A minibinder against a viral tail assembly chaperone-like protein

The starting design was a helical minibinder of 90 residues that laid its second helix against a largely helical face of the target, the phage tail assembly chaperone-like domain-containing protein of Micromonas pusilla virus 12T. All structures and binding effects here are model predictions, and experiments might show something different.

Target sequence: MDGVTHELTLEEIAAQKVIEDRKSDARKKLRSERDTLINATDKYAFMDYPINQETRKKWNYYRQHLRDLPAMSSPDLDADGNLTGVEWPTPPQ

Starting binder: QNFLYDFKKRYSIYKELIELLKNEEEALKFIKEELYDFYDSQINKAFDLYSVYPEEAFELFDYMIKTAKEEGEKELYNLAIKRYKKVLAQ

A model of the two together, with the target as the first chain:
């Protein structure tokens, strides 16, 4: 029962579905937390916000990382329901 | 760089995969999740480009909104409209 090729049992199919559902929930959690950070930094994307060009480039880079996080990550939930598998970028100072 | 061309090229690949996998429930679910995240990333990219390349960003917004509406992709439409409204409100 330990990984030699055989057809999946109903029990094995159900266990795989639990894992897939957990990872799907993790991805939704990632999107929600990432959206919060994007939304909080929208002001830096506007050309008339009073920051210099060097600082604006740092925020653009940070935001690029944020928008691509779901594609770059393999999110999951640990036993406590905490998001794992995500490397969060650090906001510029 | 042609942001709309790049979007269309990659979007067409997702549409082909969805058709190919239409009878593979778990694989189809995975591809649709990937399409959602691609759409989400692209609409946020258009948001970030709007103040610098407004015509190119508007073309991308317009195409993504209209395409999602025409194809009945309600979740993708809601993603695109939400960010577009925020651009208009700035």
């Amino acid at each position: 029962m330990d990984g030699v090729t055989h057809e999946l049992t109903l029990e094995e199919i159900a266990a795989q579905k639990v894992i897939e559902d957990r990872k799907s929930d993790a991805r939704k959690k990632l999107r929600s937390e990432r959206d919060t950070l994007i939304n909080a930094t929208d002001k830096y994307a506007f050309m008339d916000y009073p920051i210099n060009q060097e600082t604006r480039k740092k925020w653009n880079y940070y935001r690029q990382h944020l928008r691509d996080l779901p594609a770059m990550s393999s999110p999951d939930l640990d036993a406590d329901g905490n998001l794992t598998g995500v490397e969060w970028p650090t906001p510029p100072q | 760089q042609n942001f709309l061309y790049d979007f269309k090229k990659r979007y067409s690949i997702y549409k082909e995969l969805i058709e190919l996998l239409k009878n593979e429930e778990e694989a189809l679910k995975f591809i649709k999740e990937e399409l959602y995240d691609f759409y989400d990333s692209q609409i946020n990219k258009a948001f970030d480009l709007y103040s610098v390349y407004p015509e190119e960003a508007f073309e991308l917004f317009d195409y993504m909104i209209k395409t999602a509406k025409e194809e009945g992709e309600k979740e993708l439409y809601n993603l695109a409209i939400k960010r577009y409204k925020k651009v208009l409100a700035q």

Along helix 2, the binder's E33, D37, D40 and D48 formed salt bridges to a patch of target arginines: R27, R31, R34, R63 and R67. Toward the end of that helix, binder F47, S51 and V52 met a less polar stretch, target A45, F46 and M47. From helix 4, binder R83 and K86 paired with target D42, while the binder's terminal Q90 rested on target F46. Every swap was made in the binder, on the best design so far, called the incumbent.

1. K45Y with V87A was predicted to destabilize the complex severely. Binder K45, in helix 2, had lain against target R67, while V87 in helix 4 had no lasting contact with the target. The candidate could not be placed reliably, so there were no new contacts to inspect, and neither swap could be blamed alone.

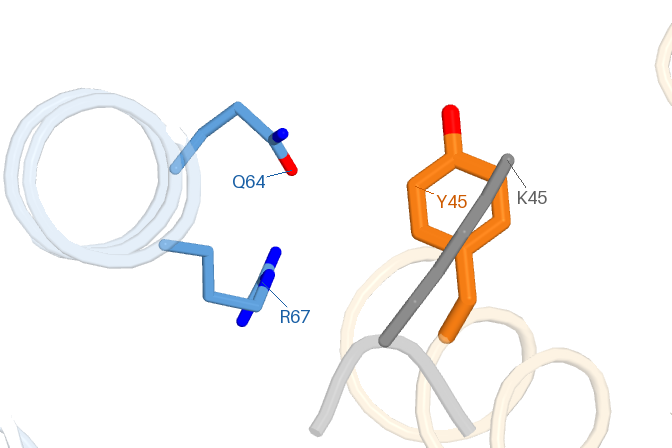
K45Y near target Q64 and R67, with the old side chain gray, the new one orange and target residues blue. Dashes in these pictures mark polar contacts in a single prediction; the text counts only contacts that most of the models share.

2. Y63E and M64L together gave what was expected to be a much weaker binder. Neither helix 3 position had steadily touched the target, so contacts did not explain why the pose became uncertain. Trading an aromatic ring for a charge may have disturbed the binder's own packing.

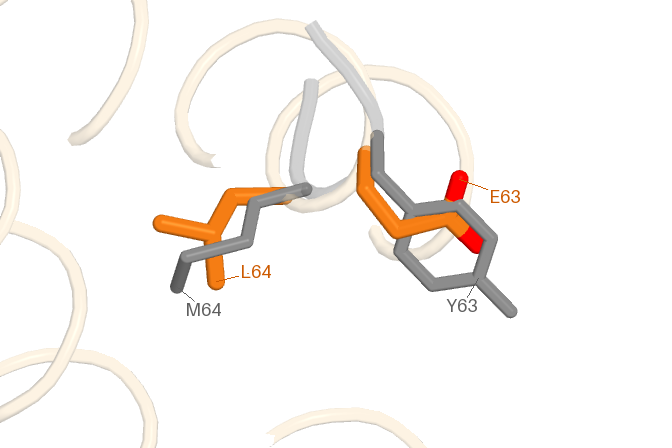
Y63E and M64L, overlaid on the incumbent's pose.

3. Combining D37F and D48S brought a large predicted destabilization. Binder D37 had bridged to target R27 and R31 and touched P70, and binder D48 had paired with target R63 and R67. No dependable binding mode remained, plausibly because neither phenylalanine nor serine can offset the charge of those arginines.

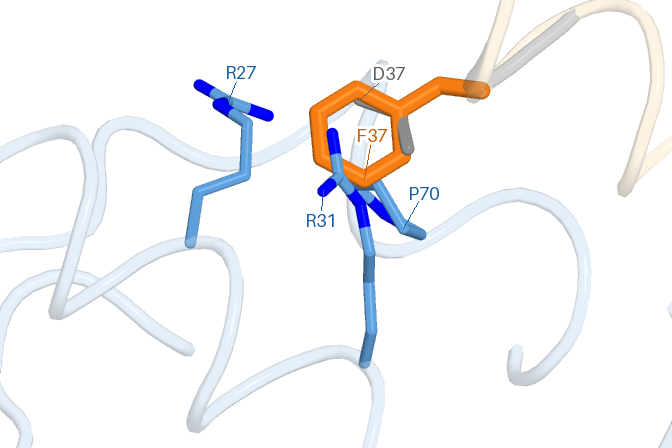
D37F on the incumbent's pose, with target R27, R31 and P70.

4. The candidate carrying S51W and Q90M was expected to bind far more weakly. Binder S51 had hydrogen-bonded to the backbone of target A45 and nestled against M47, while binder Q90 lay on target F46. Tryptophan may be too large to sit so near the backbone, but with paired swaps and an unresolved pose, that remained a guess.

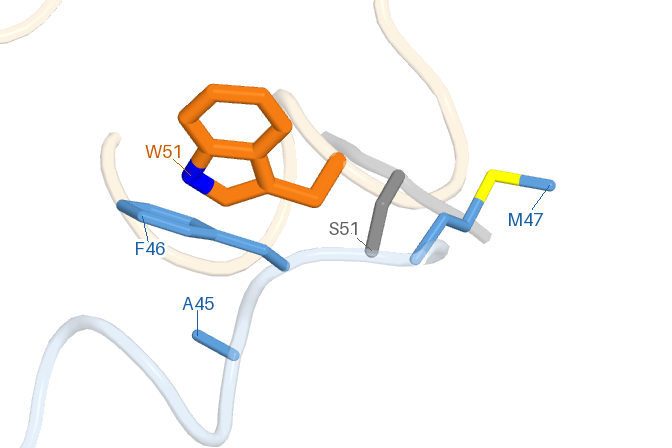
S51W beside target A45, F46 and M47.

5. E24N with V52Q was predicted to stabilize the complex greatly. Binder position 24, in a loop, made no persistent target contact before or after. In helix 2, V52 had packed against target M47, whereas Q52 only grazed it, and neighbouring binder S51 gained a hydrogen bond to the M47 backbone. The target loop may have settled better against the serine, although the credit could not be divided between the swaps. Both were carried forward in the new incumbent.

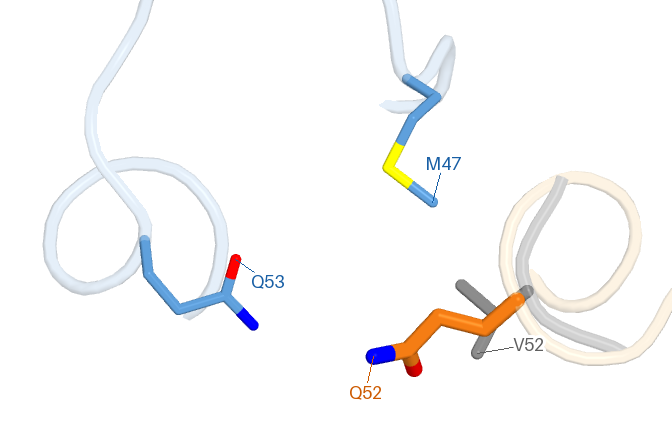
V52Q with target M47 and Q53.

6. K45W alone was expected to make a far weaker binder. The binder's lysine had run alongside target R67, and the tryptophan candidate found no well-defined position. Removing a positive charge beside an arginine might seem helpful, but the bulky, rigid indole perhaps did not fit.

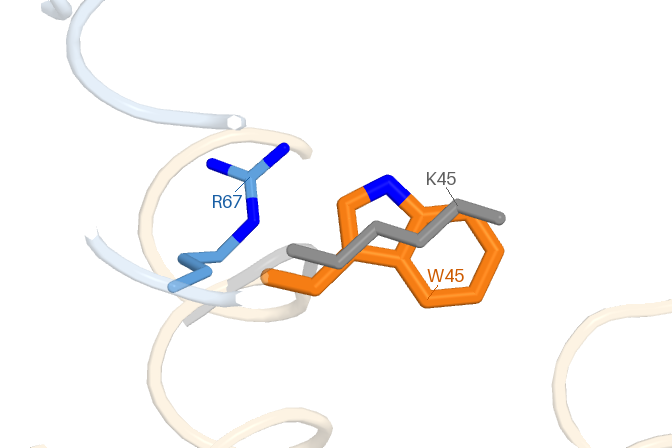
K45W next to target R67.

7. For D37S, the prediction was a sharply destabilized complex. Binder D37 had engaged target R27, R31 and P70, and with serine there the docking became unreliable. As a lone swap, this pointed to the aspartate itself, most likely its charge, as important to this end of the interface.

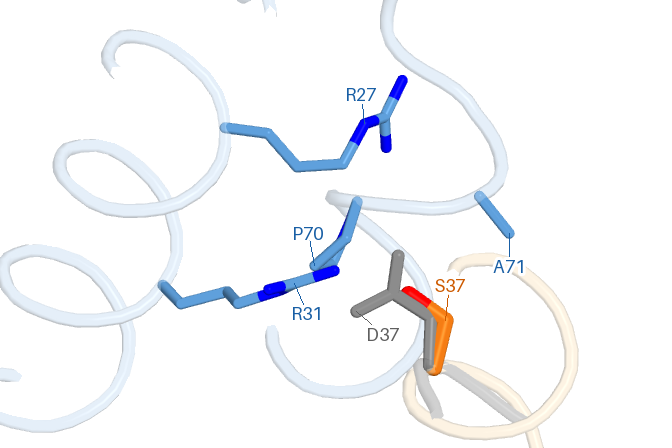
D37S overlaid on the incumbent's pose, among target R27, R31, P70 and A71.

8. Pairing E26N with Q90E was predicted to weaken binding greatly. Binder E26, early in helix 2, had sat near the like charge of target E20, and binder Q90 had leaned on target F46. Any relief of that repulsion may have been outweighed by putting a carboxylate against an aromatic ring, though no trustworthy pose was available to check this.

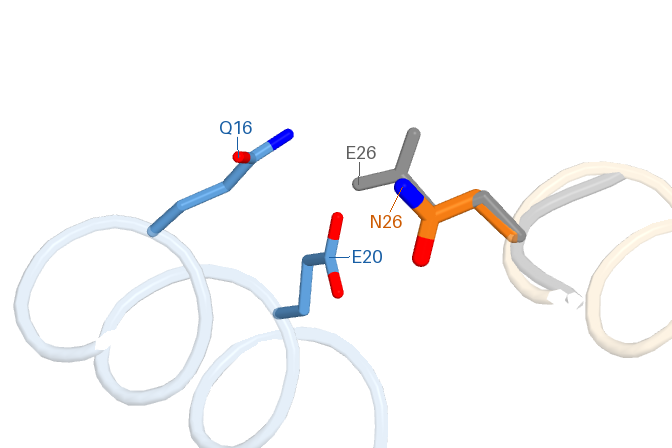
E26N on the incumbent's pose, near target Q16 and E20.

9. D40N plus D48S was expected to be a much weaker binder. Binder D40 had bridged to target R34, despite lying near target D35, and binder D48 to target R63 and R67. Neutralizing both left the placement uncertain, again suggesting that the arginine patch needed acidic partners.

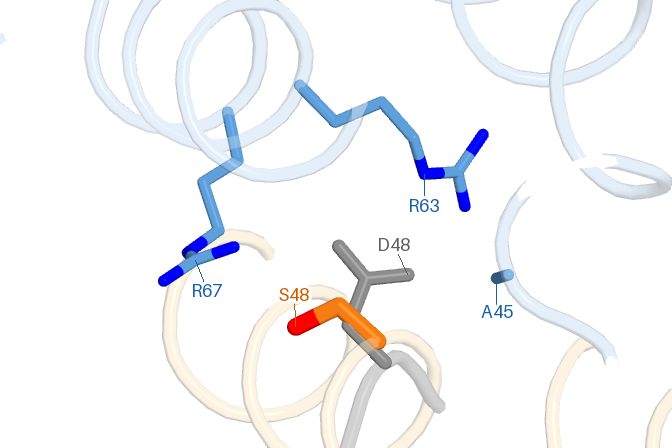
D48S on the incumbent's pose, with target A45, R63 and R67.

10. With S51E, the complex was predicted to lose much of its stability. The binder's serine had been hydrogen-bonded to the backbone of target A45 and M47, and no convincing arrangement emerged with glutamate. Like tryptophan, glutamate probably needed more room than the site offered, and its carboxylate cannot donate a hydrogen bond as a hydroxyl can.

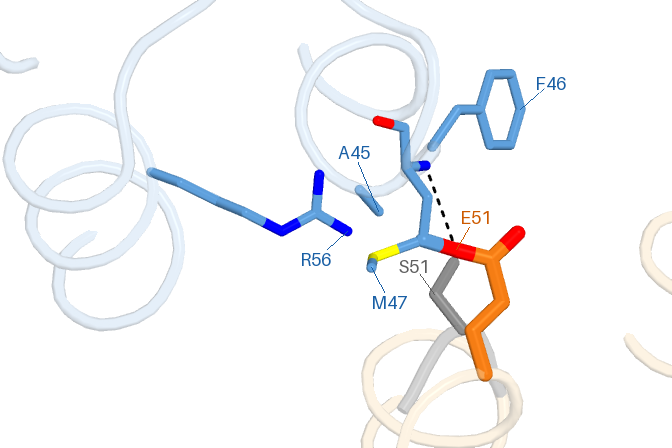
S51E with target A45, F46, M47 and R56.

11. Swapping in D37I and F47M was expected to weaken binding drastically. The first removed the binder's charge facing target R27 and R31. The second put a flexible chain in place of the helix 2 ring that had packed against target D42, A45 and F46. The candidate had no settled pose, but since losing D37 had already been costly alone, this said little about methionine.

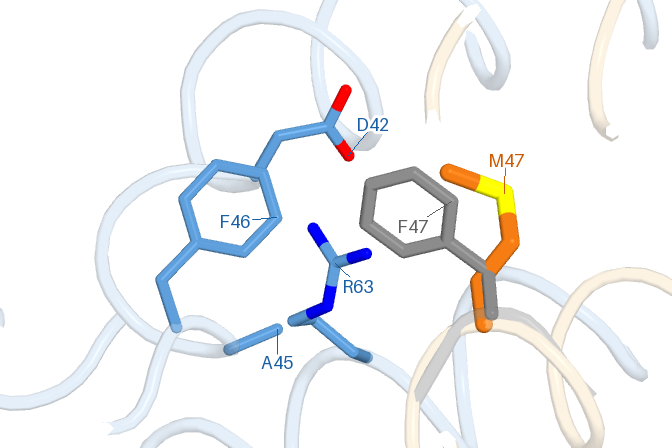
F47M overlaid on the incumbent's pose, with target D42, A45, F46 and R63.

12. D40S together with F47Y was predicted to destabilize the complex heavily. Serine could not reproduce the salt bridge from binder D40 to target R34, and tyrosine added a hydroxyl to a ring already lodged against target D42, A45 and F46. Either could have accounted for the lack of a clear binding mode.

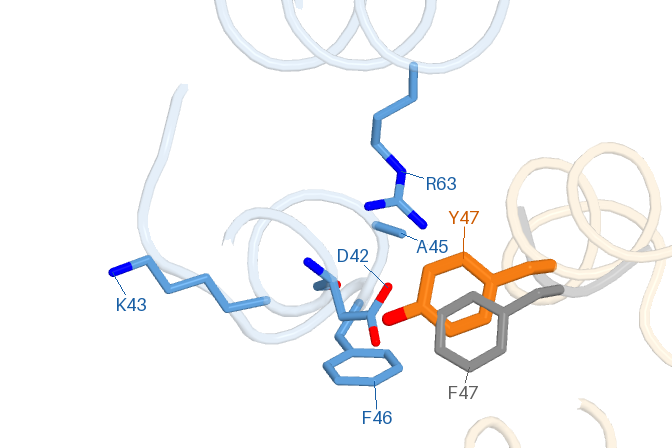
F47Y on the incumbent's pose, with target D42, K43, A45, F46 and R63.

13. The N44Y candidate was expected to be a stronger binder. In the middle of helix 2, N44 had touched target I38 and R67. Tyrosine kept those contacts, reached target R34 and hydrogen-bonded to target D35. The site seemed to suit a ring that could lie against isoleucine and arginine while offering a hydroxyl to an acid. Elsewhere, binder K29 gained a salt bridge to target E20, and binder E33 switched from target R31 to R27. Binder E26 and D40 also drew away from the like charges of target E20 and D35. This candidate became the incumbent.

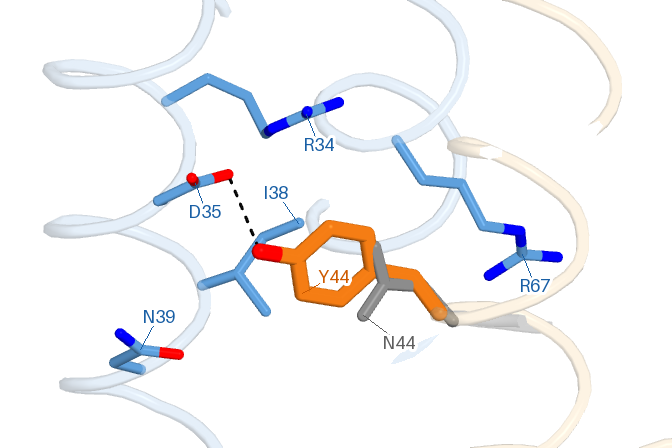
N44Y among target R34, D35, I38, N39 and R67.

14. N24E with D48E produced a steep fall in predicted stability. The first restored the binder's original loop residue, at a position without steady target contact. The second kept the charge facing target R63 and R67 but lengthened the side chain. Those salt bridges may have required aspartate's shorter reach, yet the pose was indeterminate and the reversal at position 24 could also have mattered.

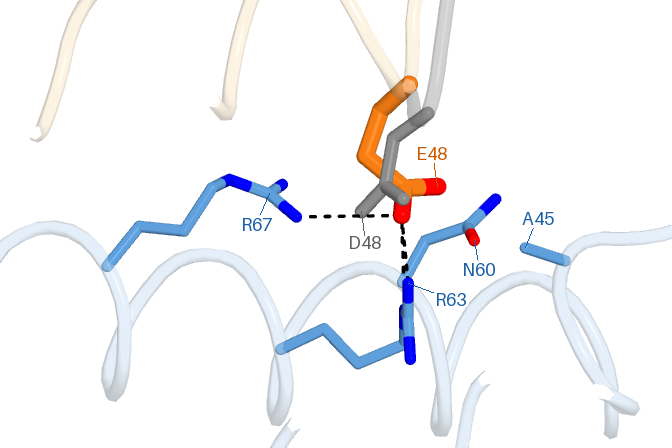
D48E with target A45, N60, R63 and R67.

15. Much weaker binding was expected from E33Y and Q90I. Binder E33 had both packed against target R27 and formed a salt bridge with it, and binder Q90 had contacted target F46. No reliable complex emerged. The missing charge, the branched terminal residue or both could have been responsible.

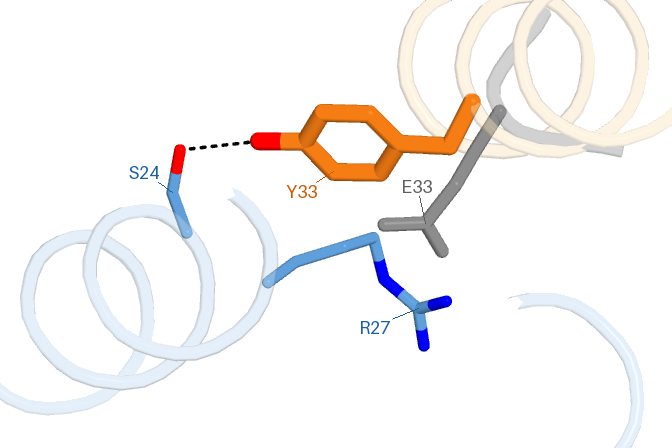
E33Y near target S24 and R27.

16. S41E was predicted to leave the complex far less stable. Binder S41, in helix 2, had hydrogen-bonded to target D68. Glutamate would bring a larger, negative group up to that aspartate, a likely reason the candidate could not be docked with confidence, even with target R67 nearby.

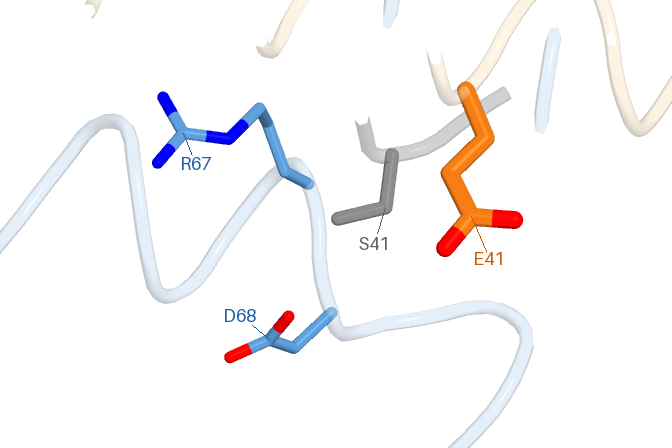
S41E beside target R67 and D68.

17. On its own, Q90V was expected to give a much weaker binder. Valine still lay on target F46, but binder F47 lost its contact with target A45. Farther off, binder K29 parted from target E20, binder E33 moved its salt bridge back from target R27 to R31, and binder E26 and D40 again approached target acids. The shorter, branched side chain may have shifted how the whole binder sat.

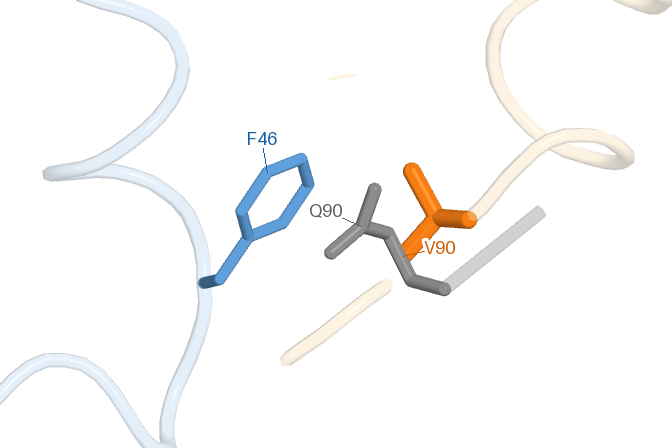
Q90V against target F46.

18. F47H combined with K86R was predicted to destabilize the complex strongly. Binder H47 still touched target D42 but lost phenylalanine's packing on target A45 and F46. In helix 4, R86 kept the salt bridge to target D42, while trading packing there for packing and hydrogen bonds with target N39. The lost nonpolar contact plausibly outweighed these polar gains, although neither swap was tested alone.

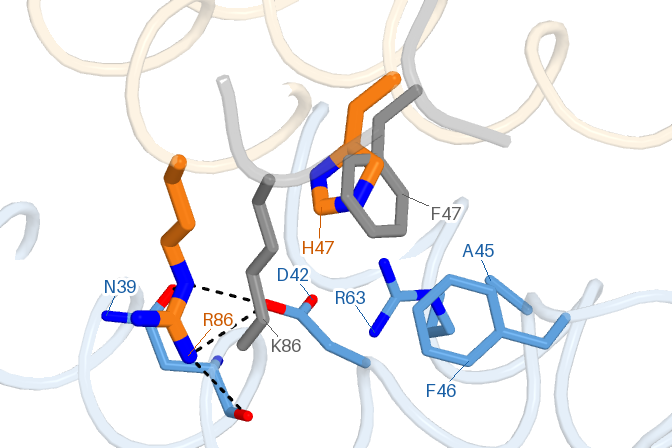
F47H and K86R with target N39, D42, A45, F46 and R63.

19. I31E with K45Y was predicted to stabilize the complex. Binder position 31, in helix 2, had no regular target contact in either form, and Y45 lay against target R67 as the lysine had. Binder S41 gained packing on target R67, and binder Y44 on target D35. A neutral ring smaller than tryptophan may suit that arginine better than lysine does. K45Y had also been in the first candidate, but with another partner swap and background, so its own contribution stayed uncertain. Both swaps were kept.

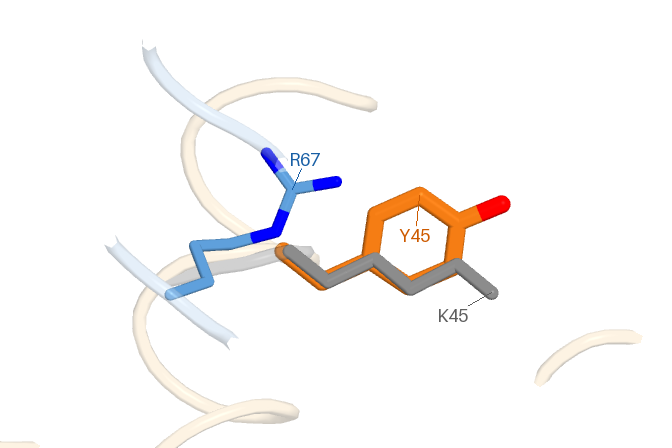
K45Y alongside target R67.

Candidate 19 was the best design overall. It carried E24N, I31E, N44Y, K45Y and V52Q, and was expected to be a far stronger binder than the starting design.

Final binder: QNFLYDFKKRYSIYKELIELLKNNEEALKFEKEELYDFYDSQIYYAFDLYSQYPEEAFELFDYMIKTAKEEGEKELYNLAIKRYKKVLAQ

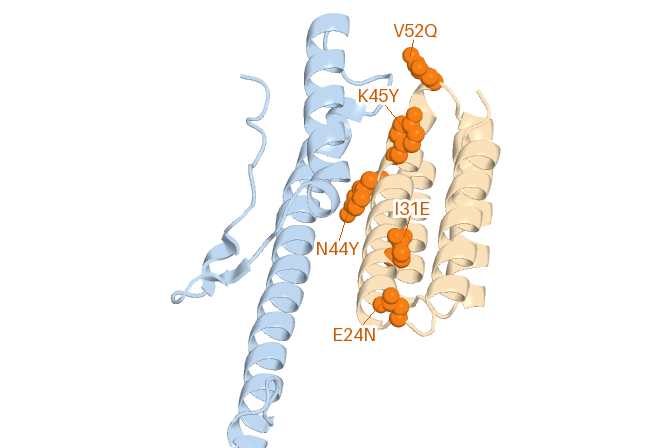
The final complex, with the target pale blue, the binder pale orange and side chains that differ from the start as orange spheres.

Against this target, the predictions favored a helix presenting acids to the arginine patch: binder E33 and D37 to target R27, D40 to target R34, and D48 to target R63 and R67. The evidence was cleanest for D37, since the others changed only in paired swaps. Among those acids, tyrosine was favored at binder position 44, combining broad packing with a hydrogen bond to target D35, and it was accommodated at 45 against target R67. Binder positions 41 and 51 did best as small serines, bonding to target D68 and to the backbone of target A45 and M47, respectively. Around target F46, the preferred design kept binder F47 and Q90, with binder R83 and K86 supplying positive charge to target D42.

The predictions argued against stripping the arginine-facing acids, placing glutamate at binder position 41 or 51, tryptophan at 45 or valine at 90, and, less directly, replacing F47. Added negative charge was not enough in itself, since the favored side chains also matched the space and the immediate partner at each site.